Designing an antibody Fv against YtxJ

The target is the bacterial bacillithiol system redox-active protein YtxJ: MNKLQSVEDLAEALHESIERPILLFKHSLTCPISTRALNELQSYLEHADSRISYKLITVQTARGVSDEAASKLRLTHQSPQAILVRNGREVWSASHFDITASALAEAIRRAVG

The starting Fv, numbered sequentially along each chain, is: VH: QVQLQESGPGLVAPSQSLSITCTVSGFSLTSYSVNWVRQPPGKGLEWLGMIVLMGEKVYNSALKSRLSISKDNSKSQVFLKMNSLHTDDTARYYCARTSQTGMDYWGQGTTVTVSS VL: DIVLTQSPASLSASVGETVTITCRASGNVDKQLAWYQQKQGKSPQLLVYYASFLADGVPSRFSGSGSGTQYSLKINSLQPDDFGSYYCQHSYEGITFGGGTKLEIK

Predicted complex (target, then binder):
Amino acid sequence: MNKLQSVEDLAEALHESIERPILLFKHSLTCPISTRALNELQSYLEHADSRISYKLITVQTARGVSDEAASKLRLTHQSPQAILVRNGREVWSASHFDITASALAEAIRRAVG
Amino acid sequence: QVQLQESGPGLVAPSQSLSITCTVSGFSLTSYSVNWVRQPPGKGLEWLGMIVLMGEKVYNSALKSRLSISKDNSKSQVFLKMNSLHTDDTARYYCARTSQTGMDYWGQGTTVTVSS
Amino acid sequence: DIVLTQSPASLSASVGETVTITCRASGNVDKQLAWYQQKQGKSPQLLVYYASFLADGVPSRFSGSGSGTQYSLKINSLQPDDFGSYYCQHSYEGITFGGGTKLEIK
Repeated sequence: MNKLQSVEDLAEALHESIERPILLFKHSLTCPISTRALNELQSYLEHADSRISYKLITVQTARGVSDEAASKLRLTHQSPQAILVRNGREVWSASHFDITASALAEAIRRAVG
Repeated sequence: QVQLQESGPGLVAPSQSLSITCTVSGFSLTSYSVNWVRQPPGKGLEWLGMIVLMGEKVYNSALKSRLSISKDNSKSQVFLKMNSLHTDDTARYYCARTSQTGMDYWGQGTTVTVSS
Repeated sequence: DIVLTQSPASLSASVGETVTITCRASGNVDKQLAWYQQKQGKSPQLLVYYASFLADGVPSRFSGSGSGTQYSLKINSLQPDDFGSYYCQHSYEGITFGGGTKLEIK
């Protein structure tokens, strides 16, 4: 899972989404709910679909990236937030307690099928 | 059983540095974040900072220039260092684990007195 | 930085009464607010997380509520063991504690 640390990293990820879907995961270091959601993502990643790229945005260290993602995808910022992107557009998102390993698996299966 | 235990110097002179060790058991520092919180005598709780499971740190902005938090995952230890001590830094210092709900387990705390 | 203001700072009540403690945030904390109880001479203990969920082992006579900038902790049917100090704490992209509320027996 690749950390996005610059707006250029985000631009590359959005461009990659033309050829293969990407999952953007926004989290806050101070938020217990973000920690829960990250654990759900890590559980999913144990059997991750290799046709998808997985990207991490840490709000405290990459706020500019987080803001740019919200702007470009036209999504209200939330943390935690999982966003599935194809062709530079959001195709699925979830936040807070809705981020579960099963929800991720289903959304990703639909995006690659 | 989840446990956290703070170990510190007790008495420290002004202008010196404070070092406190939090030793944890019953959980892994790769799976949980740890906070440092202090409480001056007769006063409320003040969050100092945290180190998250992946090693990133977040500090209280008012104290950031004087604080350093680190950990050794293999020794199950978290470290707090505070420079340039004042008598106002006299407090009970706690470490506390953050679960997926909040700061669910706390150490007993260790008292640090900053005095000549 | 978000400041949490607790009210009242102190409160006297009798066993069996119902009390409410409030916590106002200087900006939206999006329900990322917890409540802690601290009995004299003891470490704090988590009571409520995400504004309204009870931590494990906390009696149902405790309840939390609120959203945005306004949050409350309600204690029904006060028991002798409930006297002590109470702190709110937010975790919305930062961490701050409220100033505390001391609950004393009347």

All structures and binding effects here are computed, not measured.

The first variant combines heavy-chain M50Y and Q100V, replacing residues that rest against target T30 and R36, respectively. With these substitutions, the predicted complex is much weaker than that of the parent, the best design so far. No reliable pose emerges. Tyrosine may crowd T30, or valine may fall short of R36.

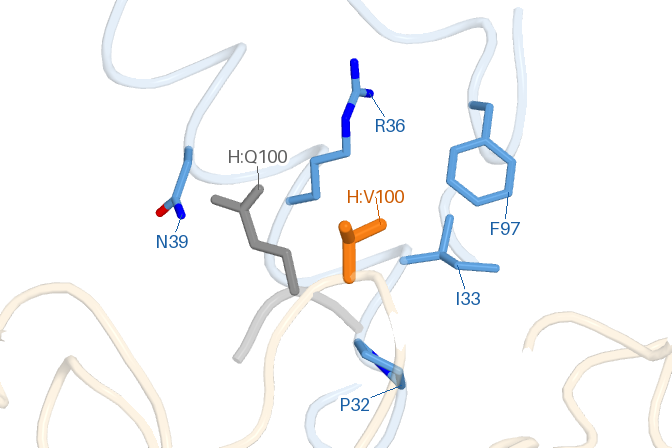
Heavy-chain Q100V near target R36, with the old side chain gray, the new one orange and target residues blue. Only one of the repeated predictions is pictured each time, with dashes for its possible hydrogen bonds; a bond that most other predictions lack is treated as absent in the text.

Heavy-chain E56W replaces a glutamate that forms a salt bridge with target K3 and touches L29, while heavy-chain T101I changes a residue grazing target P32. Edited this way, the Fv is expected to bind less strongly. Isoleucine still only grazes P32, and tryptophan lies against K3 and L29 without pairing charges. The light chain also loses contacts with target F97 and T30, suggesting that the added bulk shifts the fit.

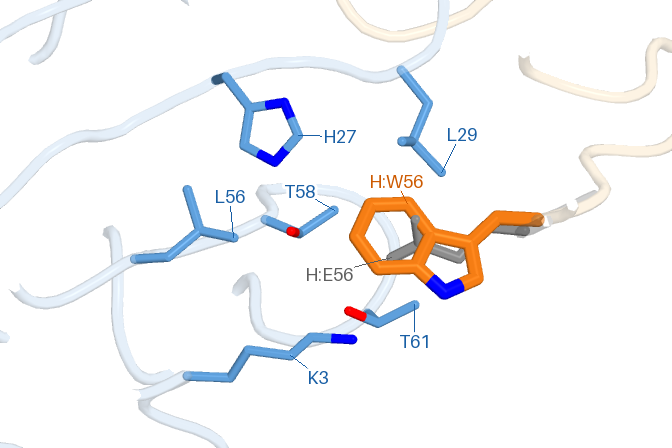
Heavy-chain E56W beside target K3 and L29.

Next come light-chain F53M, S91Q and E93D. In the parent, F53 touches target F97, and S91 and E93 make backbone hydrogen bonds to target T30. E93 also meets target V59, pairs with R63 and hydrogen-bonds to H77 and S79. The Fv becomes a much weaker predicted binder and cannot be placed with confidence. Shortening the well-connected glutamate is a plausible cause, though it is not isolated.

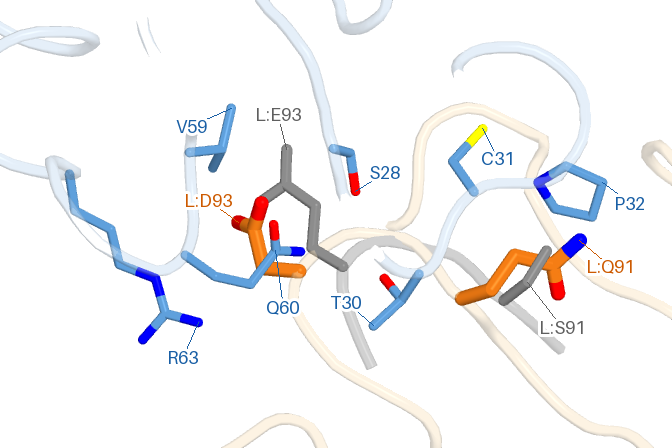
Light-chain E93D and S91Q near target T30, V59 and R63.

Heavy-chain E56Y and G102R change the glutamate beside target K3 and L29 and a glycine skimming target P32. From what the model says, the pair likely diminishes binding sharply. The pose is uncertain, but tyrosine cannot form the salt bridge, and arginine may not fit where glycine sits.

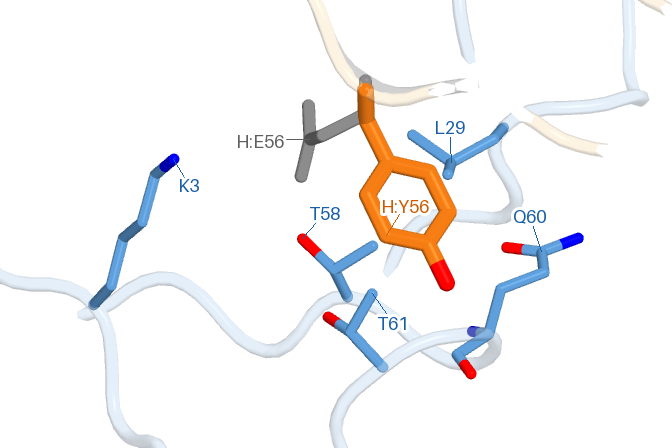
Heavy-chain E56Y, laid onto the parent's pose, near target K3 and L29.

Heavy-chain T101D puts a negative charge where threonine brushes target P32. Once it is introduced, the modelled interaction weakens. There is no dependable structure to inspect, though proline offers nothing to offset a carboxylate's loss of water.

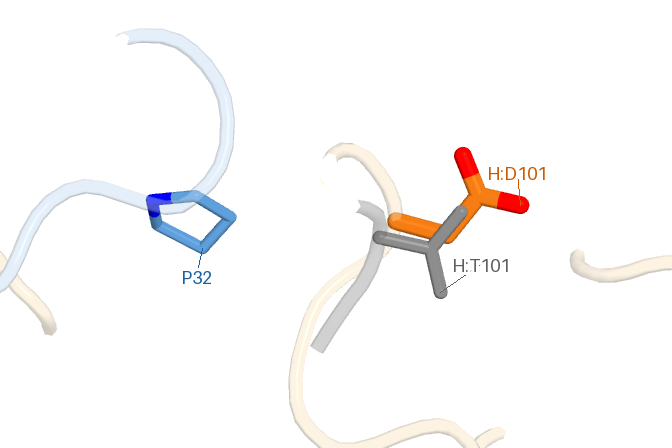
Heavy-chain T101D beside target P32.

Light-chain E93D, G94R and I95G rewrite a stretch that holds target T30, with E93 also reaching target V59, R63, H77 and S79. The predicted complex is weaker. Arginine keeps the backbone bond to T30, but glycine gives up isoleucine's packing, and aspartate only skims target S28, T30 and Q60. Despite a new backbone bond from light-chain Y92 to target S28, the shorter side chains probably surrender too much.

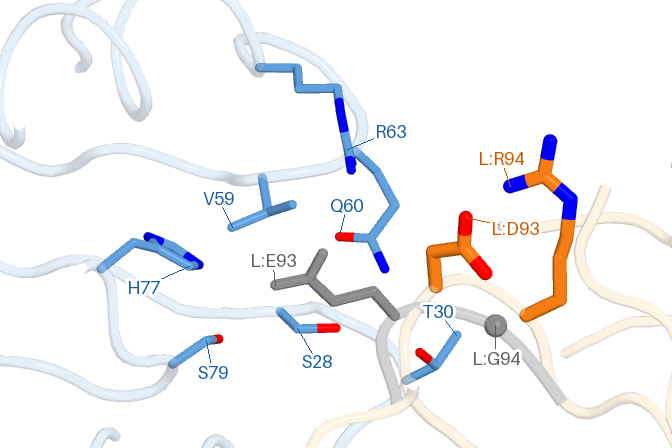
Light-chain E93D and G94R near target T30, R63, H77 and S79.

Light-chain D30G removes an aspartate hydrogen-bonded to target H96, and light-chain Y50S removes a ring lying against target I33 and F97. This Fv is expected to bind far less strongly, and its placement is unresolved. Losing the ring's hydrophobic cover may explain part of the drop.

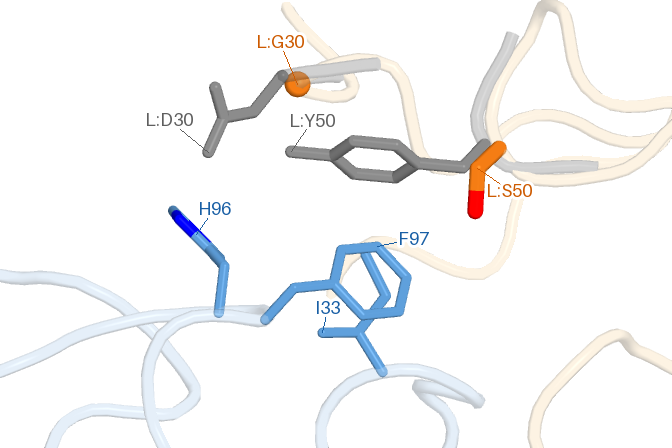
Light-chain Y50S and D30G near target I33, H96 and F97.

Light-chain Y50N changes only the tyrosine over target I33 and F97. The Fv becomes a weaker predicted binder. Asparagine hardly reaches either residue, light-chain F53 comes off F97, and light-chain Q32 loses its bond to the target S79 backbone. The large ring appears both to cover this patch and to steady its neighbors.

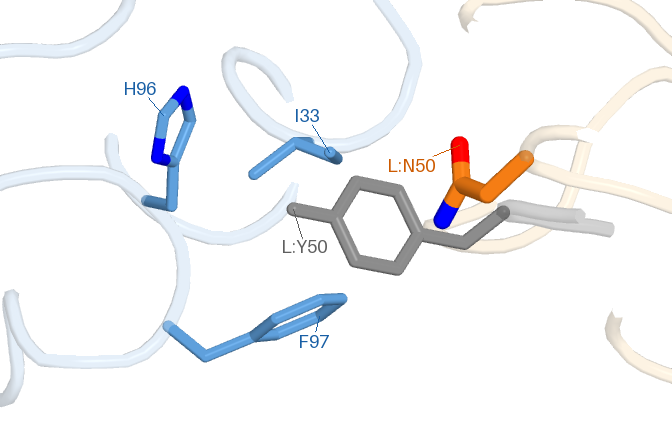
Light-chain Y50N facing target I33 and F97.

Heavy-chain V52N swaps a valine against target L29 for a polar residue of similar size. By the model's account, it likely has little effect on binding. Asparagine still meets L29, and new heavy-chain contacts with target H27, L29 and L56 seem to balance losses at T30, S79 and F97. The parent keeps valine.

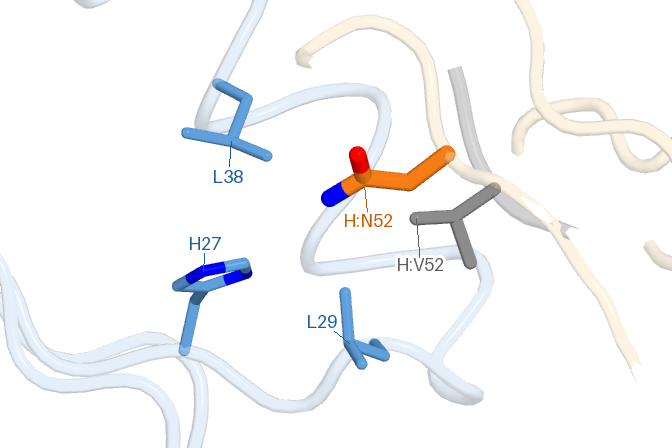
Heavy-chain V52N near target H27, L29 and L38.

Heavy-chain Q100W and T101I, beside target R36 and P32, arrive with light-chain E93F, which replaces the glutamate bonded to target T30, R63, H77 and S79. The modelled interaction weakens. The heavy-chain positions keep their partners. Phenylalanine lies against target V59 and R63 and makes a backbone bond to Q60, but the glutamate's polar links vanish, as does the bond from light-chain G94 to T30. Packing seems a poor replacement for that network.

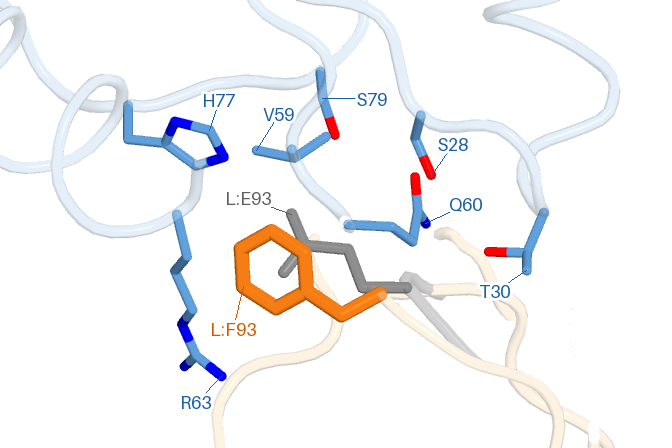
Light-chain E93F among target V59, Q60, R63, H77 and S79.

Light-chain D30R reverses the charge of the residue bonded to target H96. The computed complex is weaker. Arginine loses that bond and merely brushes target H77, suggesting that a long, positive side chain is ill suited beside these histidines.

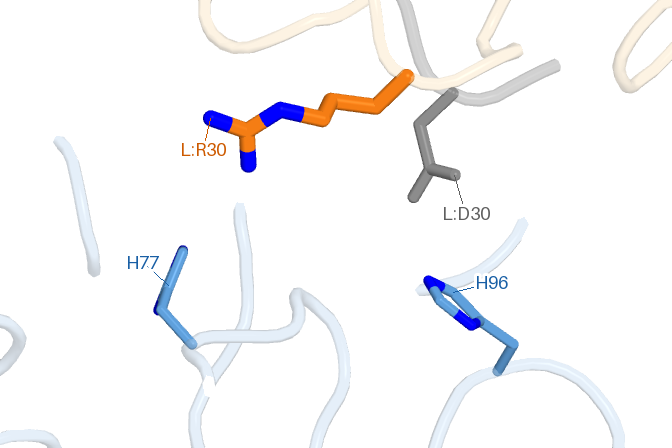
Light-chain D30R near target H77 and H96.

Heavy-chain S99W replaces a serine in slight contact with target P32. The edited Fv is predicted to bind much less strongly. No convincing pose is found, perhaps because the loop has no room for an indole ring.

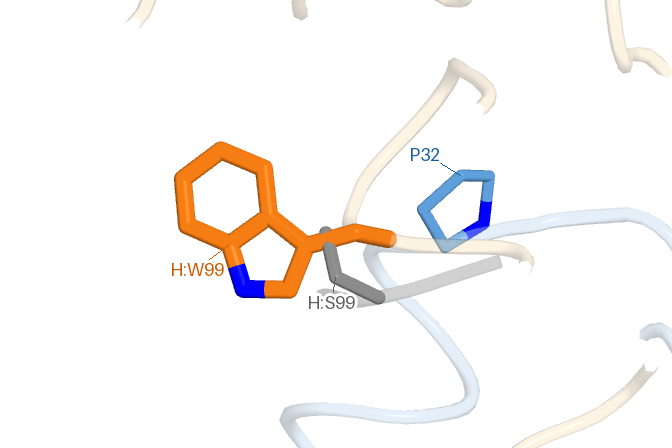
Heavy-chain S99W, laid onto the parent's pose, beside target P32.

Heavy-chain G102A adds a methyl group to the glycine skimming target P32. The Fv becomes a much tighter predicted binder, and this variant is the new parent. The contacts do not explain why: alanine still only skims P32, and the salt bridge from heavy-chain E56 to target K3 disappears. Alanine might stiffen the loop.

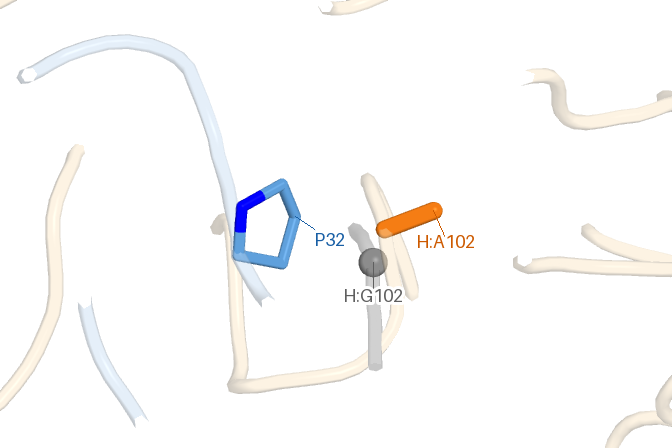
Heavy-chain G102A beside target P32.

Heavy-chain A102G restores glycine near target P32, alongside light-chain V29I, at a position without steady target contact, and light-chain F53L, against target F97. According to the model, the combination likely enhances binding, and all three substitutions carry forward. Leucine keeps the F97 contact, isoleucine stays off the target, and the salt bridge to target K3 returns. Since glycine was less favorable on its own, the light-chain changes probably supply the gain, though their shares are unknown.

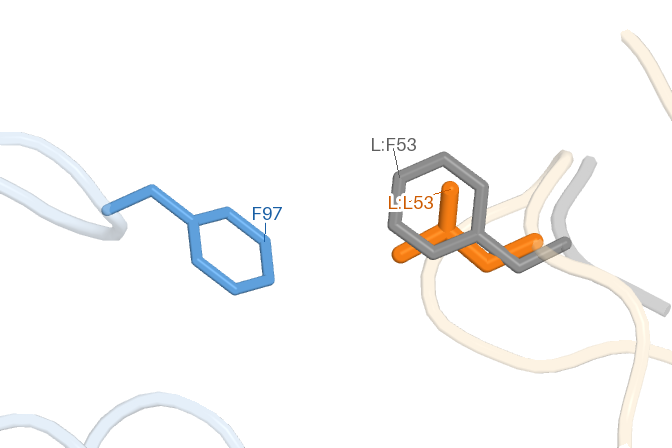
Light-chain F53L beside target F97.

Heavy-chain S99T slightly enlarges the serine at the edge of target P32. The predicted interaction persists essentially unaltered, and the parent keeps serine. Threonine makes the same faint contact, so a small addition seems tolerable, even though the salt bridge to target K3 drops out.

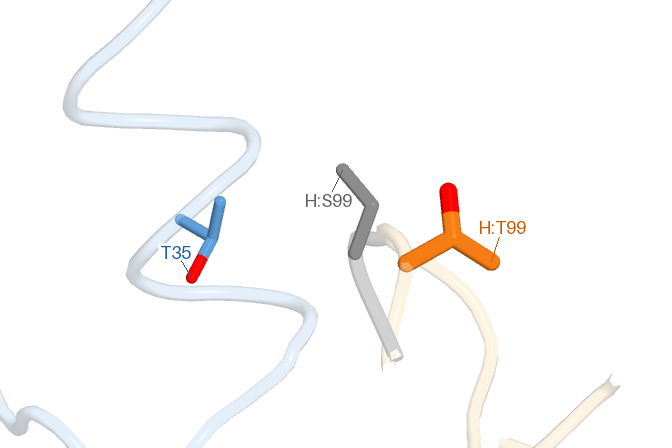
Heavy-chain S99T near target T35.

Heavy-chain M54Y changes a residue with no lasting target contact, while light-chain G94T changes a glycine with a backbone bond to target T30. The modelled complex is weaker. Tyrosine meets target L38 and hydrogen-bonds to Q42, and the light chain gains contacts with target H96 and Q60. However, threonine loses the T30 bond, light-chain E93 releases target S79, and the bridge to target K3 breaks. A branched residue may distort the light-chain loop at a cost the new contacts cannot repay.

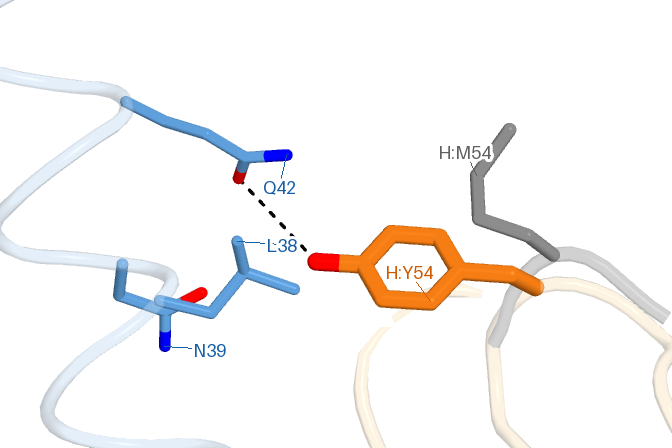
Heavy-chain M54Y near target L38, N39 and Q42.

Heavy-chain S99Y and light-chain D30N alter the serine grazing target P32 and the aspartate bonded to target H96. This Fv is expected to bind far less strongly, with no trustworthy pose. The resemblance to heavy-chain S99W points to the bulky ring, although asparagine could contribute.

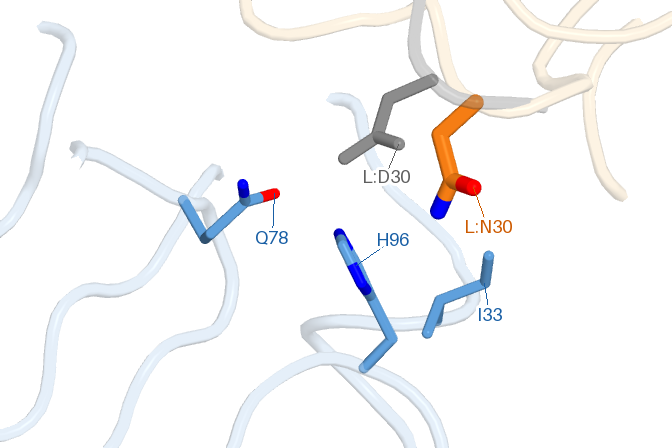
Light-chain D30N near target I33, Q78 and H96.

Heavy-chain L53Y replaces a leucine with no stable target partner, and light-chain D30S shortens the aspartate bonded to target H96. The Fv becomes a tighter predicted binder, and both substitutions are kept. Tyrosine brushes target T35, L38 and N39, while serine only grazes target Q78 and H96. Light-chain Q32 now hydrogen-bonds to H96, and light-chain Y50 settles against it, while the bridge to target K3 is lost. The rearrangement around H96 may help, but neither substitution is tested alone.

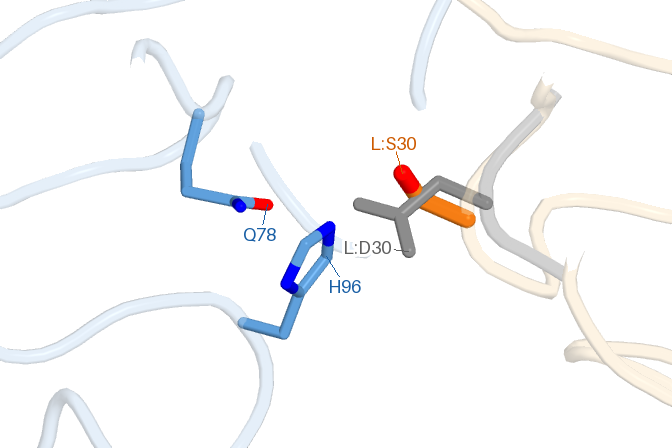
Light-chain D30S near target Q78 and H96.

This is the best design overall, with a confidently modelled interface and much stronger predicted binding than the start. It carries heavy-chain L53Y and light-chain V29I, D30S and F53L: VH: QVQLQESGPGLVAPSQSLSITCTVSGFSLTSYSVNWVRQPPGKGLEWLGMIVYMGEKVYNSALKSRLSISKDNSKSQVFLKMNSLHTDDTARYYCARTSQTGMDYWGQGTTVTVSS VL: DIVLTQSPASLSASVGETVTITCRASGNISKQLAWYQQKQGKSPQLLVYYASLLADGVPSRFSGSGSGTQYSLKINSLQPDDFGSYYCQHSYEGITFGGGTKLEIK

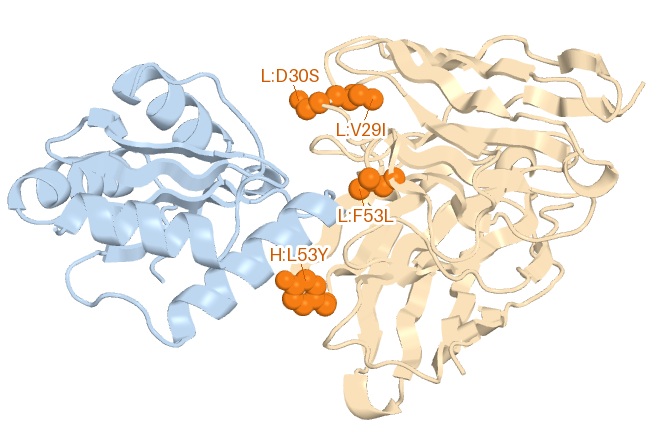
The final complex, with the target pale blue, the Fv pale orange and side chains that differ from the start as orange spheres.

The predictions favor a binder that surrounds target L29 and T30, with packing from heavy-chain M50, V52, E56 and V58 and light-chain I95, and backbone bonds from light-chain S91, E93 and G94. On the light chain, they favor glutamate at 93 to reach target R63, H77 and S79, and glycine at 94, though both lessons come from combined substitutions. The target patch of I33, H96 and F97 suits a ring at light-chain 50, a hydrophobic residue at light-chain 53 and a hydrogen bond from light-chain Q32, with serine acceptable at light-chain 30.

Near target P32, the predictions favor small residues at heavy-chain 99 and 102, with heavy-chain Q100 resting on target R36. The salt bridge to target K3 appears dispensable. The substitutions to avoid are those that add large side chains at heavy-chain 99 or 102, aspartate at heavy-chain 101, arginine at light-chain 30 and possibly rings at heavy-chain 56, along with any that trade the bonds around target T30 for contacts farther out.